# Varying a nanobody loop against ribosomal protein bL21

The surface this nanobody covers is made almost entirely of β-strands, with exposed backbone and a mix of hydrophobic, polar and charged side chains. It belongs to bL21, a protein of the large ribosomal subunit, here from Mycoplasmatota. Every statement about binding comes from a prediction, with structures and outcomes alike computed rather than measured.

Target sequence: MFAIIETGGKQYRVQENDVLYIERLVADENSEVVFDKVLMLNDKIGSPYVEGAKVKALVEKHGKNKKIIVYKYKSKKNYHKKQGHRQPYTKVQITAIEG

Starting nanobody: EVQLVESGGGLVQPGGSLRLSCAASGRTSSLYDMAWYRQAPGKGRELVAGISRGGIPNYADSVKGRFTISRDNAKNTLYLQMNSLRPEDTAVYYCAAATRRLIGILRLEEEDFDYWGQGTLVTVSS

Predicted starting complex, target first:
Amino acid sequence: MFAIIETGGKQYRVQENDVLYIERLVADENSEVVFDKVLMLNDKIGSPYVEGAKVKALVEKHGKNKKIIVYKYKSKKNYHKKQGHRQPYTKVQITAIEG
Amino acid sequence: EVQLVESGGGLVQPGGSLRLSCAASGRTSSLYDMAWYRQAPGKGRELVAGISRGGIPNYADSVKGRFTISRDNAKNTLYLQMNSLRPEDTAVYYCAAATRRLIGILRLEEEDFDYWGQGTLVTVSS
Repeated sequence: MFAIIETGGKQYRVQENDVLYIERLVADENSEVVFDKVLMLNDKIGSPYVEGAKVKALVEKHGKNKKIIVYKYKSKKNYHKKQGHRQPYTKVQITAIEG
Repeated sequence: EVQLVESGGGLVQPGGSLRLSCAASGRTSSLYDMAWYRQAPGKGRELVAGISRGGIPNYADSVKGRFTISRDNAKNTLYLQMNSLRPEDTAVYYCAAATRRLIGILRLEEEDFDYWGQGTLVTVSS
């Protein structure tokens, strides 16, 4: 059984027990979250979402990705400007697909 | 339940190439997402490359374009082809396998991998 869910503006094809690194959610670690934006459940295609479908997950942790270093140059001078972007994420485990 | 044994490490000059192998036994390697990690002296273990059980690779930025991860499920073996080696590639390289499917690979954590080999040393020195 699989579902396609939408969260954080991205789509994920998931099965039970999958571990997802997704856009940061507002939720406590070790709490349950429910994804109800289910675009597809097995062979059922939503319009836009499959009515009554739910995907449950356990929030395992929140974190940030590594910094991205960007180098910039000005006129005749060479200089390195270290710029980092840390992308927040939430790690979840899919516990159930219902619908 | 799966045992992982790395081989192919050694001493190589900068700019050289080396191919690492990771033999899986006890269970078929096709059941796992797999990865290569490395640990340089005095540093933490870091991801080098991963490959899903469906064969989709991903790479750390530091090795992209130089290293190629691949798997041969018929031989129960994971490979890492390392080209254009640099002194900073010197490390113990570890093979790792995960039972759970790992989705949305912005970052793979060591905790996601259930099984680890004992490592093979790669030294890049002039």

Residues are numbered sequentially along each chain, without an antibody numbering scheme. The starting design meets the target through its CDR3 loop, where all the changes sit. Binder R101 and I103 pair their backbones with the target strand carrying V19 and Y21, and charged side chains form salt bridges around them.

Each candidate is made from, and compared with, the reference: the best design so far, initially the starting nanobody.

## G104V

What happens when binder G104 becomes a branched valine?

Prediction: Computed binding goes down sharply. The glycine only grazes target Y21, and the variant cannot be placed reliably. There may be too little room here for a side chain.

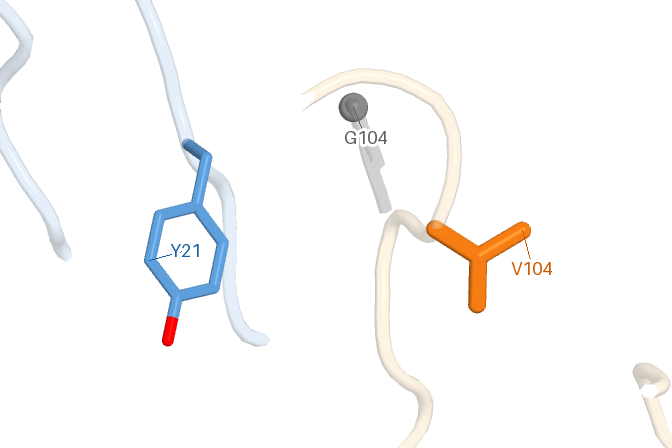
G104V laid onto the reference pose near target Y21, with the old side chain gray, the new one orange and target residues blue. In every panel, a dashed line is a polar contact in that particular model; the discussion ignores those that don't recur across predictions.

## R100M

How does methionine, long but uncharged, fare in place of binder R100?

Prediction: It is predicted to bind far worse. Arginine rests against target V19 and Q93, hydrogen-bonds to Q93 and forms a salt bridge with E60, despite the nearby positive charge of K91. Methionine yields no dependable pose, plausibly because it cannot replace those polar contacts.

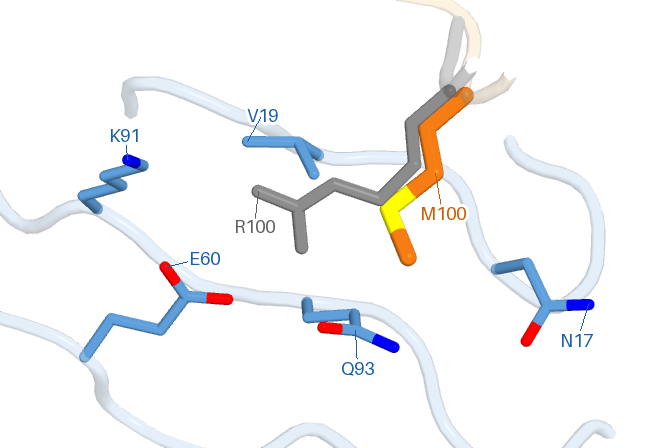
R100M with target V19, E60, K91 and Q93.

## D112Y

What does an aromatic ring do in place of binder D112?

Prediction: Tyrosine is predicted to weaken binding greatly. Aspartate hydrogen-bonds to target Y21 and pairs with the charge of K91. The variant's placement is uncertain, but lost charge and added bulk are both possible causes.

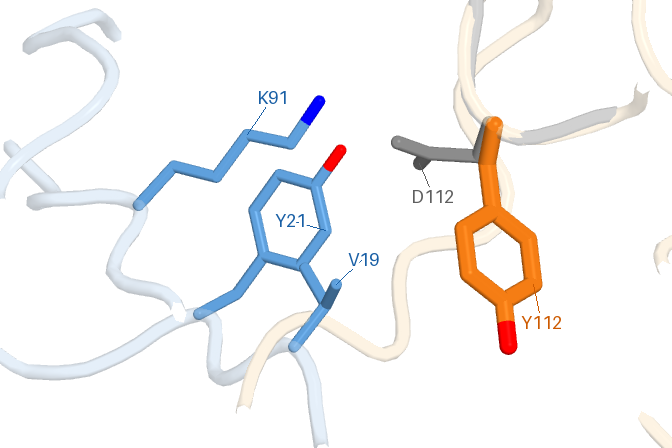
D112Y overlaid on the reference pose, with target V19, Y21 and K91.

## L108K

Does it matter if binder L108 becomes a positively charged lysine?

Prediction: Computed binding falls a long way. Leucine has no consistent contact with the target, and the lysine variant has no trustworthy pose, so contacts do not explain the loss.

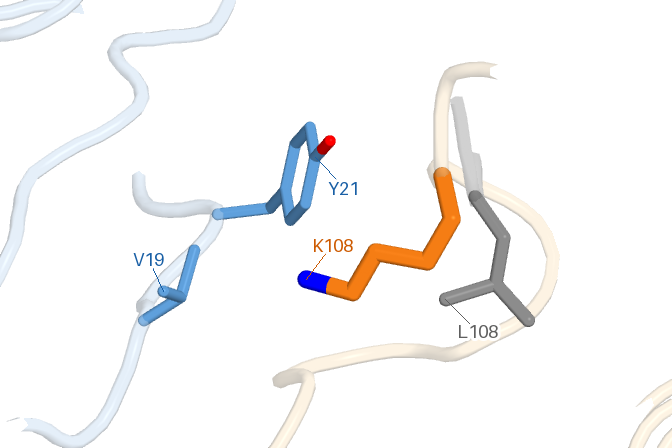
L108K laid onto the reference pose near target V19 and Y21.

## D112G

What if glycine removes the side chain of binder D112?

Prediction: This candidate is expected to bind much worse. Its position on the target is unresolved, and glycine has nothing to offer target Y21 or K91 in place of the carboxylate. With both large and tiny replacements losing, the acid itself seems important.

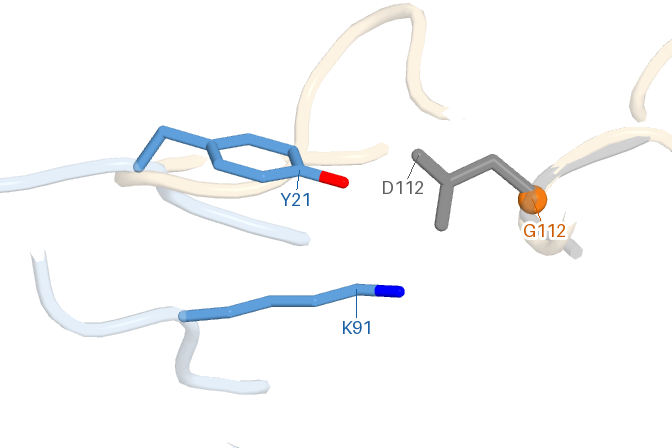
D112G on the reference pose, beside target Y21 and K91.

## R101D

What follows from reversing the charge of binder R101 with aspartate?

Prediction: The change is predicted to diminish binding severely. Arginine lies against target D18, forms a salt bridge with it and hydrogen-bonds to Q15. No reliable complex emerges for aspartate, which would probably repel D18.

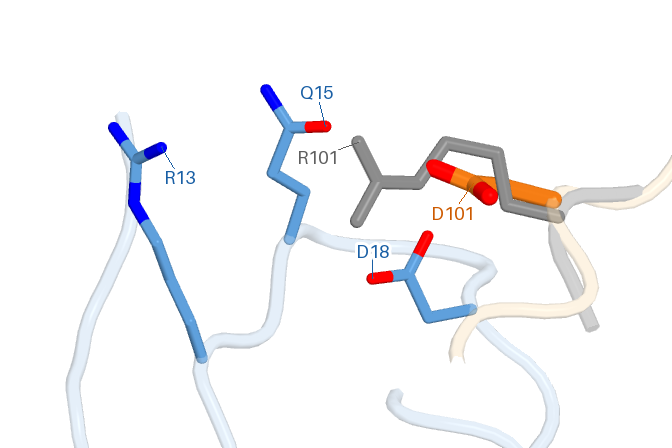
R101D overlaid on the reference pose, with target R13, Q15 and D18.

## E109V

How does a hydrophobic valine compare with binder E109?

Prediction: Computed binding drops steeply. Glutamate leans on target Y21 and hydrogen-bonds to Y89. Valine is shorter and has no polar tip, which may be why the variant finds no clear placement.

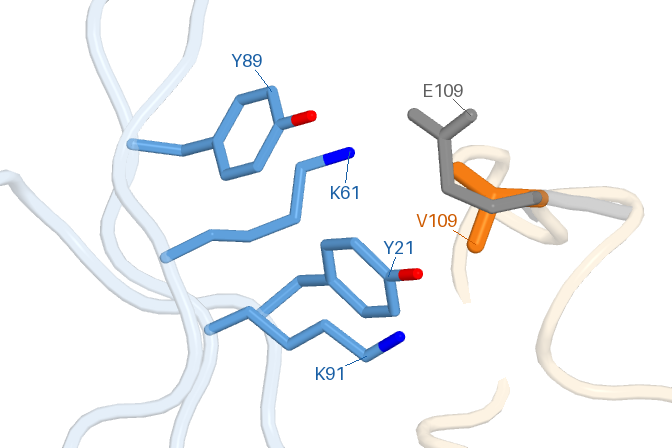
E109V on the reference pose, with target Y21, K61, Y89 and K91.

## R100K

What happens when lysine replaces binder R100, keeping the positive charge?

Prediction: It is predicted to bind worse, though the loss is smaller than with methionine. The pose is uncertain. Lysine could still attract target E60, but may be less able than arginine's broad guanidinium group to engage Q93 at the same time.

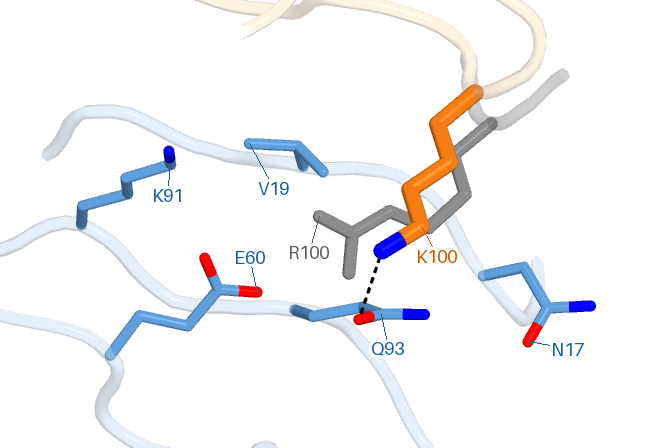
R100K among target V19, E60, K91 and Q93.

## I103Y

What is the effect of enlarging binder I103 to tyrosine?

Prediction: Computed binding goes far down. Isoleucine nestles against target D18 and L20 while its backbone bonds to V19 and Y21. The variant does not dock convincingly, perhaps because the ring crowds that strand pairing.

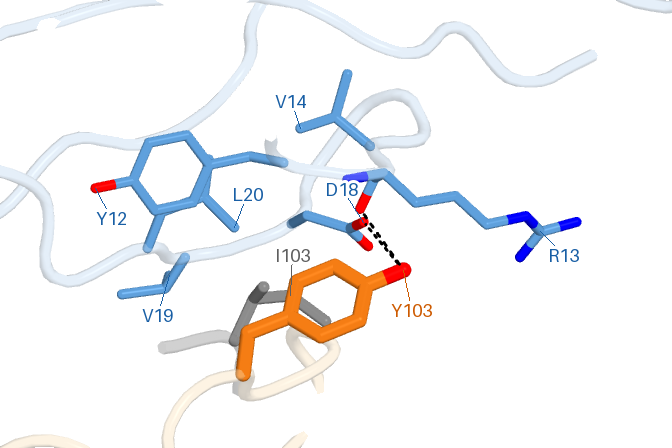
I103Y with target Y12, D18, V19 and L20.

## G104Y

How does tyrosine fare in place of binder G104?

Prediction: It is predicted to bind far worse. A ring might in principle stack on target Y21, which glycine only brushes, but no dependable pose supports that. As with valine, bulk seems unwelcome.

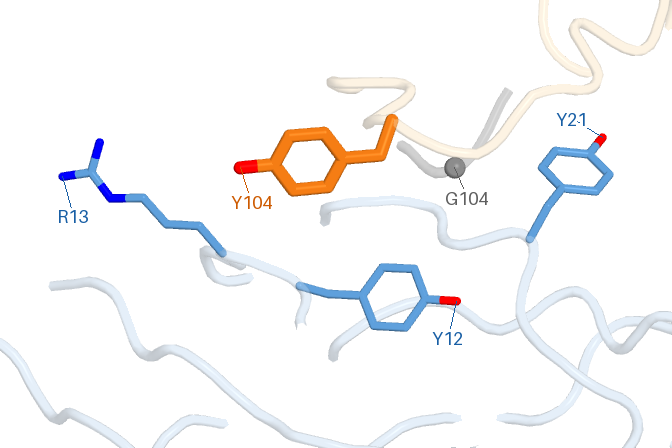
G104Y laid onto the reference pose, with target Y12, R13 and Y21.

## R101T

What does a small, neutral threonine do in place of binder R101?

Prediction: It is predicted to weaken binding greatly. The modelled complex is unreliable, and threonine cannot form arginine's salt bridge with target D18. Avoiding repulsion is apparently not enough, so the position probably needs positive charge, reach or both.

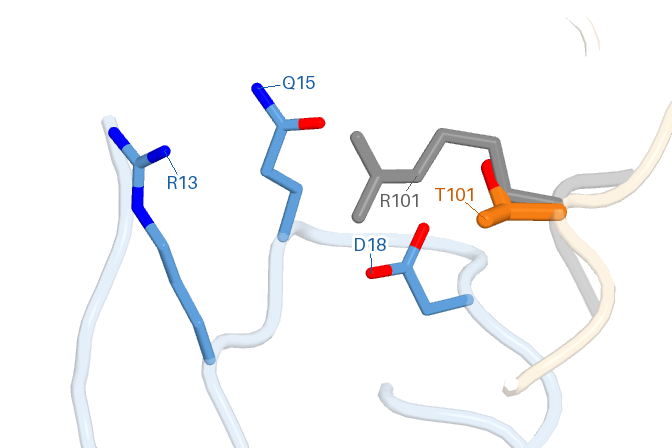
R101T on the reference pose near target R13, Q15 and D18.

## R100N

How does asparagine, short and polar, compare with binder R100?

Prediction: Computed binding falls sharply. The variant has no settled placement. An amide can donate hydrogen bonds, but it has no charge for target E60 and may fall short of Q93.

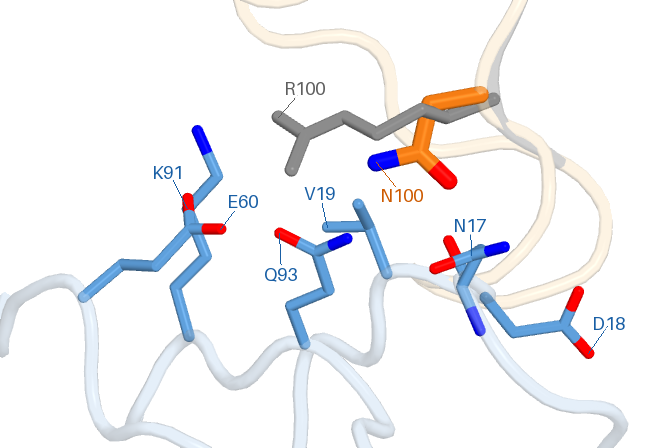
R100N overlaid on the reference pose, with target V19, E60, K91 and Q93.

## I103M

What if binder I103 becomes methionine, a hydrophobic residue of similar size?

Prediction: The candidate is expected to bind much worse. Its contacts cannot be read with confidence. Taken with the tyrosine result, this suggests that isoleucine's compact β-branched shape matters, both fitting against target L20 and favoring an extended backbone.

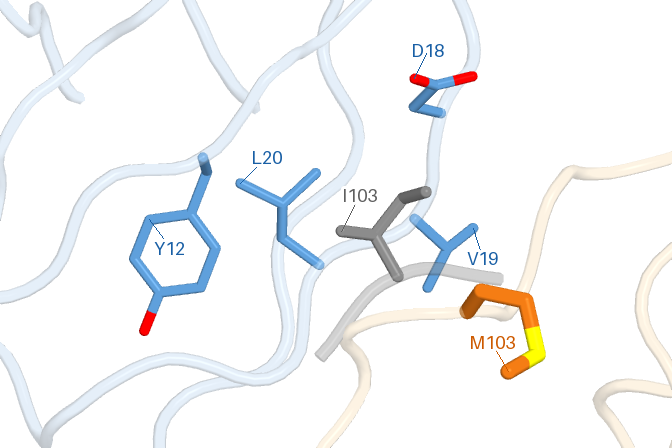
I103M on the reference pose, with target Y12, D18, V19 and L20.

## R100W

What comes of exchanging binder R100 for tryptophan?

Prediction: The exchange is predicted to diminish binding heavily. The ring could offer surface to target V19 but no salt bridge to E60, and the pose is left in doubt. Methionine, asparagine and tryptophan all cost more than lysine, which points to a role for charge.

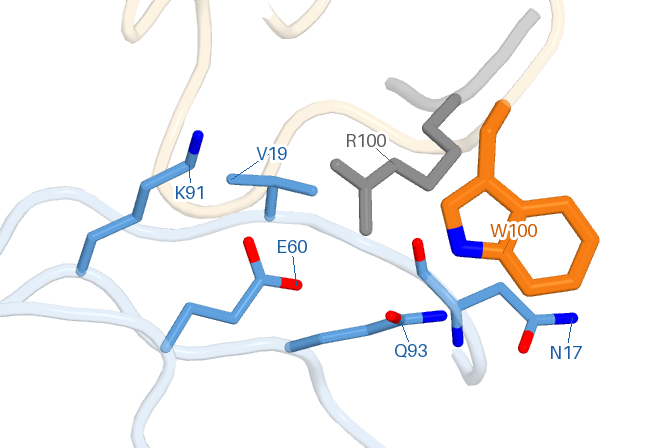
R100W laid onto the reference pose, with target V19, E60, K91 and Q93.

## E109P

How does the design respond to proline in place of binder E109?

Prediction: Computed binding goes down by a wide margin. No reliable arrangement is found. Like valine, proline gives up the negative charge and the hydrogen bond to target Y89, and it may also bend the loop unfavorably.

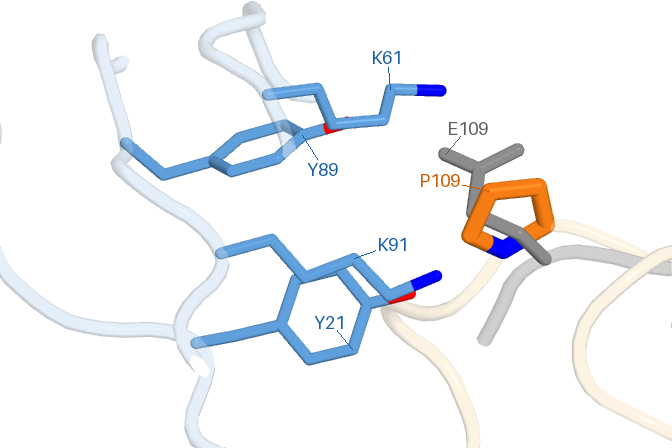
E109P overlaid on the reference pose near target Y21, K61, Y89 and K91.

## G104N

What about asparagine in place of binder G104?

Prediction: It is predicted to bind worse, though less drastically than valine or tyrosine. Its position relative to target Y21 is uncertain. Asparagine adopts glycine-like backbone angles more readily than most residues, so loop geometry may matter here as well as space.

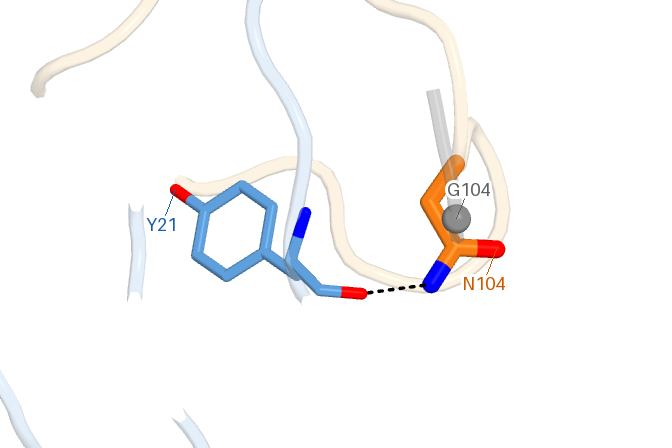
G104N beside target Y21.

## L108P

How does the design respond to proline in place of binder L108?

Prediction: Computed binding goes up, and this candidate becomes the reference. Neither leucine nor proline holds a lasting contact with the target. Elsewhere, however, binder I105 now rests on target Y21, and binder E109 gains a salt bridge with target K61.

Proline restricts the backbone, so it may hold the loop in a shape that presents these neighbors to the target. The flexible lysine tried here would offer no such restraint.

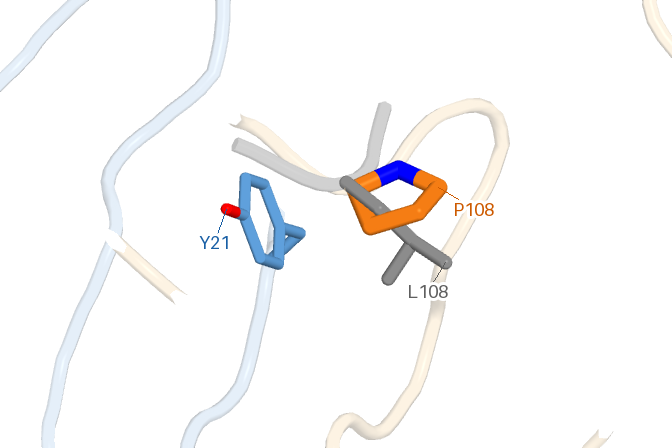
L108P with target Y21.

## L102I

With P108 in place, what happens when binder L102 becomes its isomer, isoleucine?

Prediction: The change is predicted to strengthen binding and joins L108P in the reference. Leucine lies against target V19, whereas isoleucine lies against Y21. Moving the branch closer to the backbone keeps the side chain hydrophobic and may favor strand geometry, which would suit a residue between the backbone-paired binder R101 and I103.

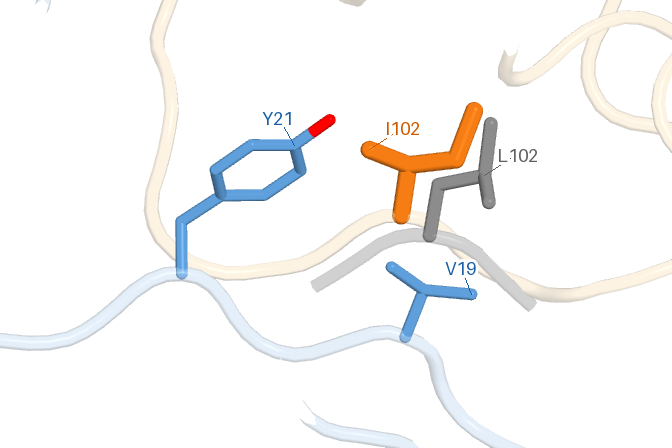
L102I with target V19 and Y21.

## F113Y

On top of P108 and I102, what does turning binder F113 into tyrosine do?

Prediction: It is predicted to boost binding, and the change is kept. Neither ring makes sustained contact with the target, but other contacts shift. Binder R101 trades its hydrogen bond to target Q15 for one to the backbone of R13. Binder I102 adds packing against target V19, while binder I103 loses its contact with target D18.

The added hydroxyl may alter how the base of CDR3 sits, though the contacts do not show how.

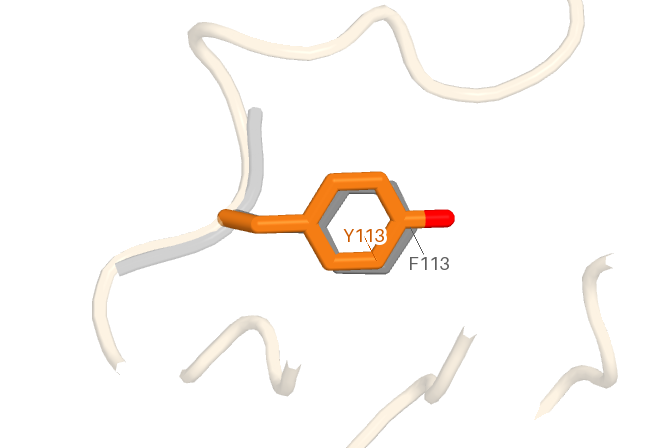
F113Y, with no target residue close enough to be drawn.

## L102I, L108P and F113Y together

The best design overall carries these three changes. It is predicted to bind far better than the start, and its interface is modelled with confidence.

Final nanobody: EVQLVESGGGLVQPGGSLRLSCAASGRTSSLYDMAWYRQAPGKGRELVAGISRGGIPNYADSVKGRFTISRDNAKNTLYLQMNSLRPEDTAVYYCAAATRRIIGILRPEEEDYDYWGQGTLVTVSS

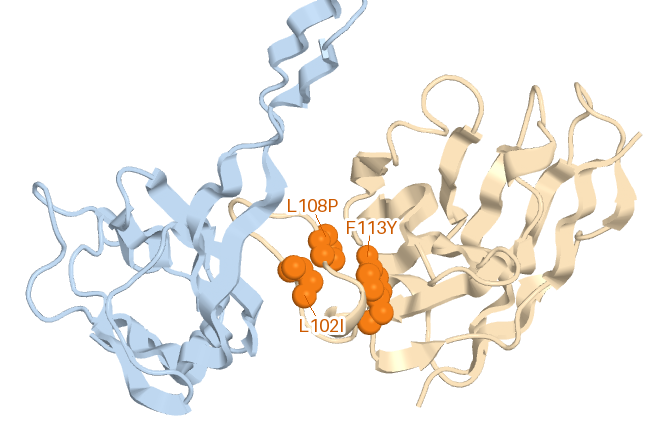
The whole final complex, with the target pale blue, the binder pale orange and the side chains that differ from the start as orange spheres.

## What this target wants from a binder

The predictions favor a CDR3 that lies along the target strand, with binder R101, I103 and I105 making backbone hydrogen bonds to the stretch from target V19 to Y21. Hydrophobic side chains surround this pairing. Binder I102 covers target V19 and Y21, and binder I103 meets target L20, with β-branched isoleucine the preferred residue among those tried at both positions. Binder I105 contacts target K10, Y21 and I22, and binder L106 contacts target Y21, N65 and Y89, although neither position is varied here.

Around that core, the predictions favor matching charges. Arginines at binder positions 100 and 101 pair with target E60 and D18. The acidic binder residues E109, E111 and D112 face target K61 and K91, and D112 also hydrogen-bonds to target Y21. Positions with little or no direct contact matter too, probably through loop shape: glycine is favored at 104, proline at 108 and tyrosine at 113.

The changes to avoid, by these predictions, are removing the charge at binder positions 100, 101, 109 or 112, adding a side chain at 104, and putting lysine at 108 or tyrosine at 103. Even mild-looking swaps such as R100K and I103M lower computed binding, so this surface appears to select for side-chain shape as well as charge and hydrophobicity.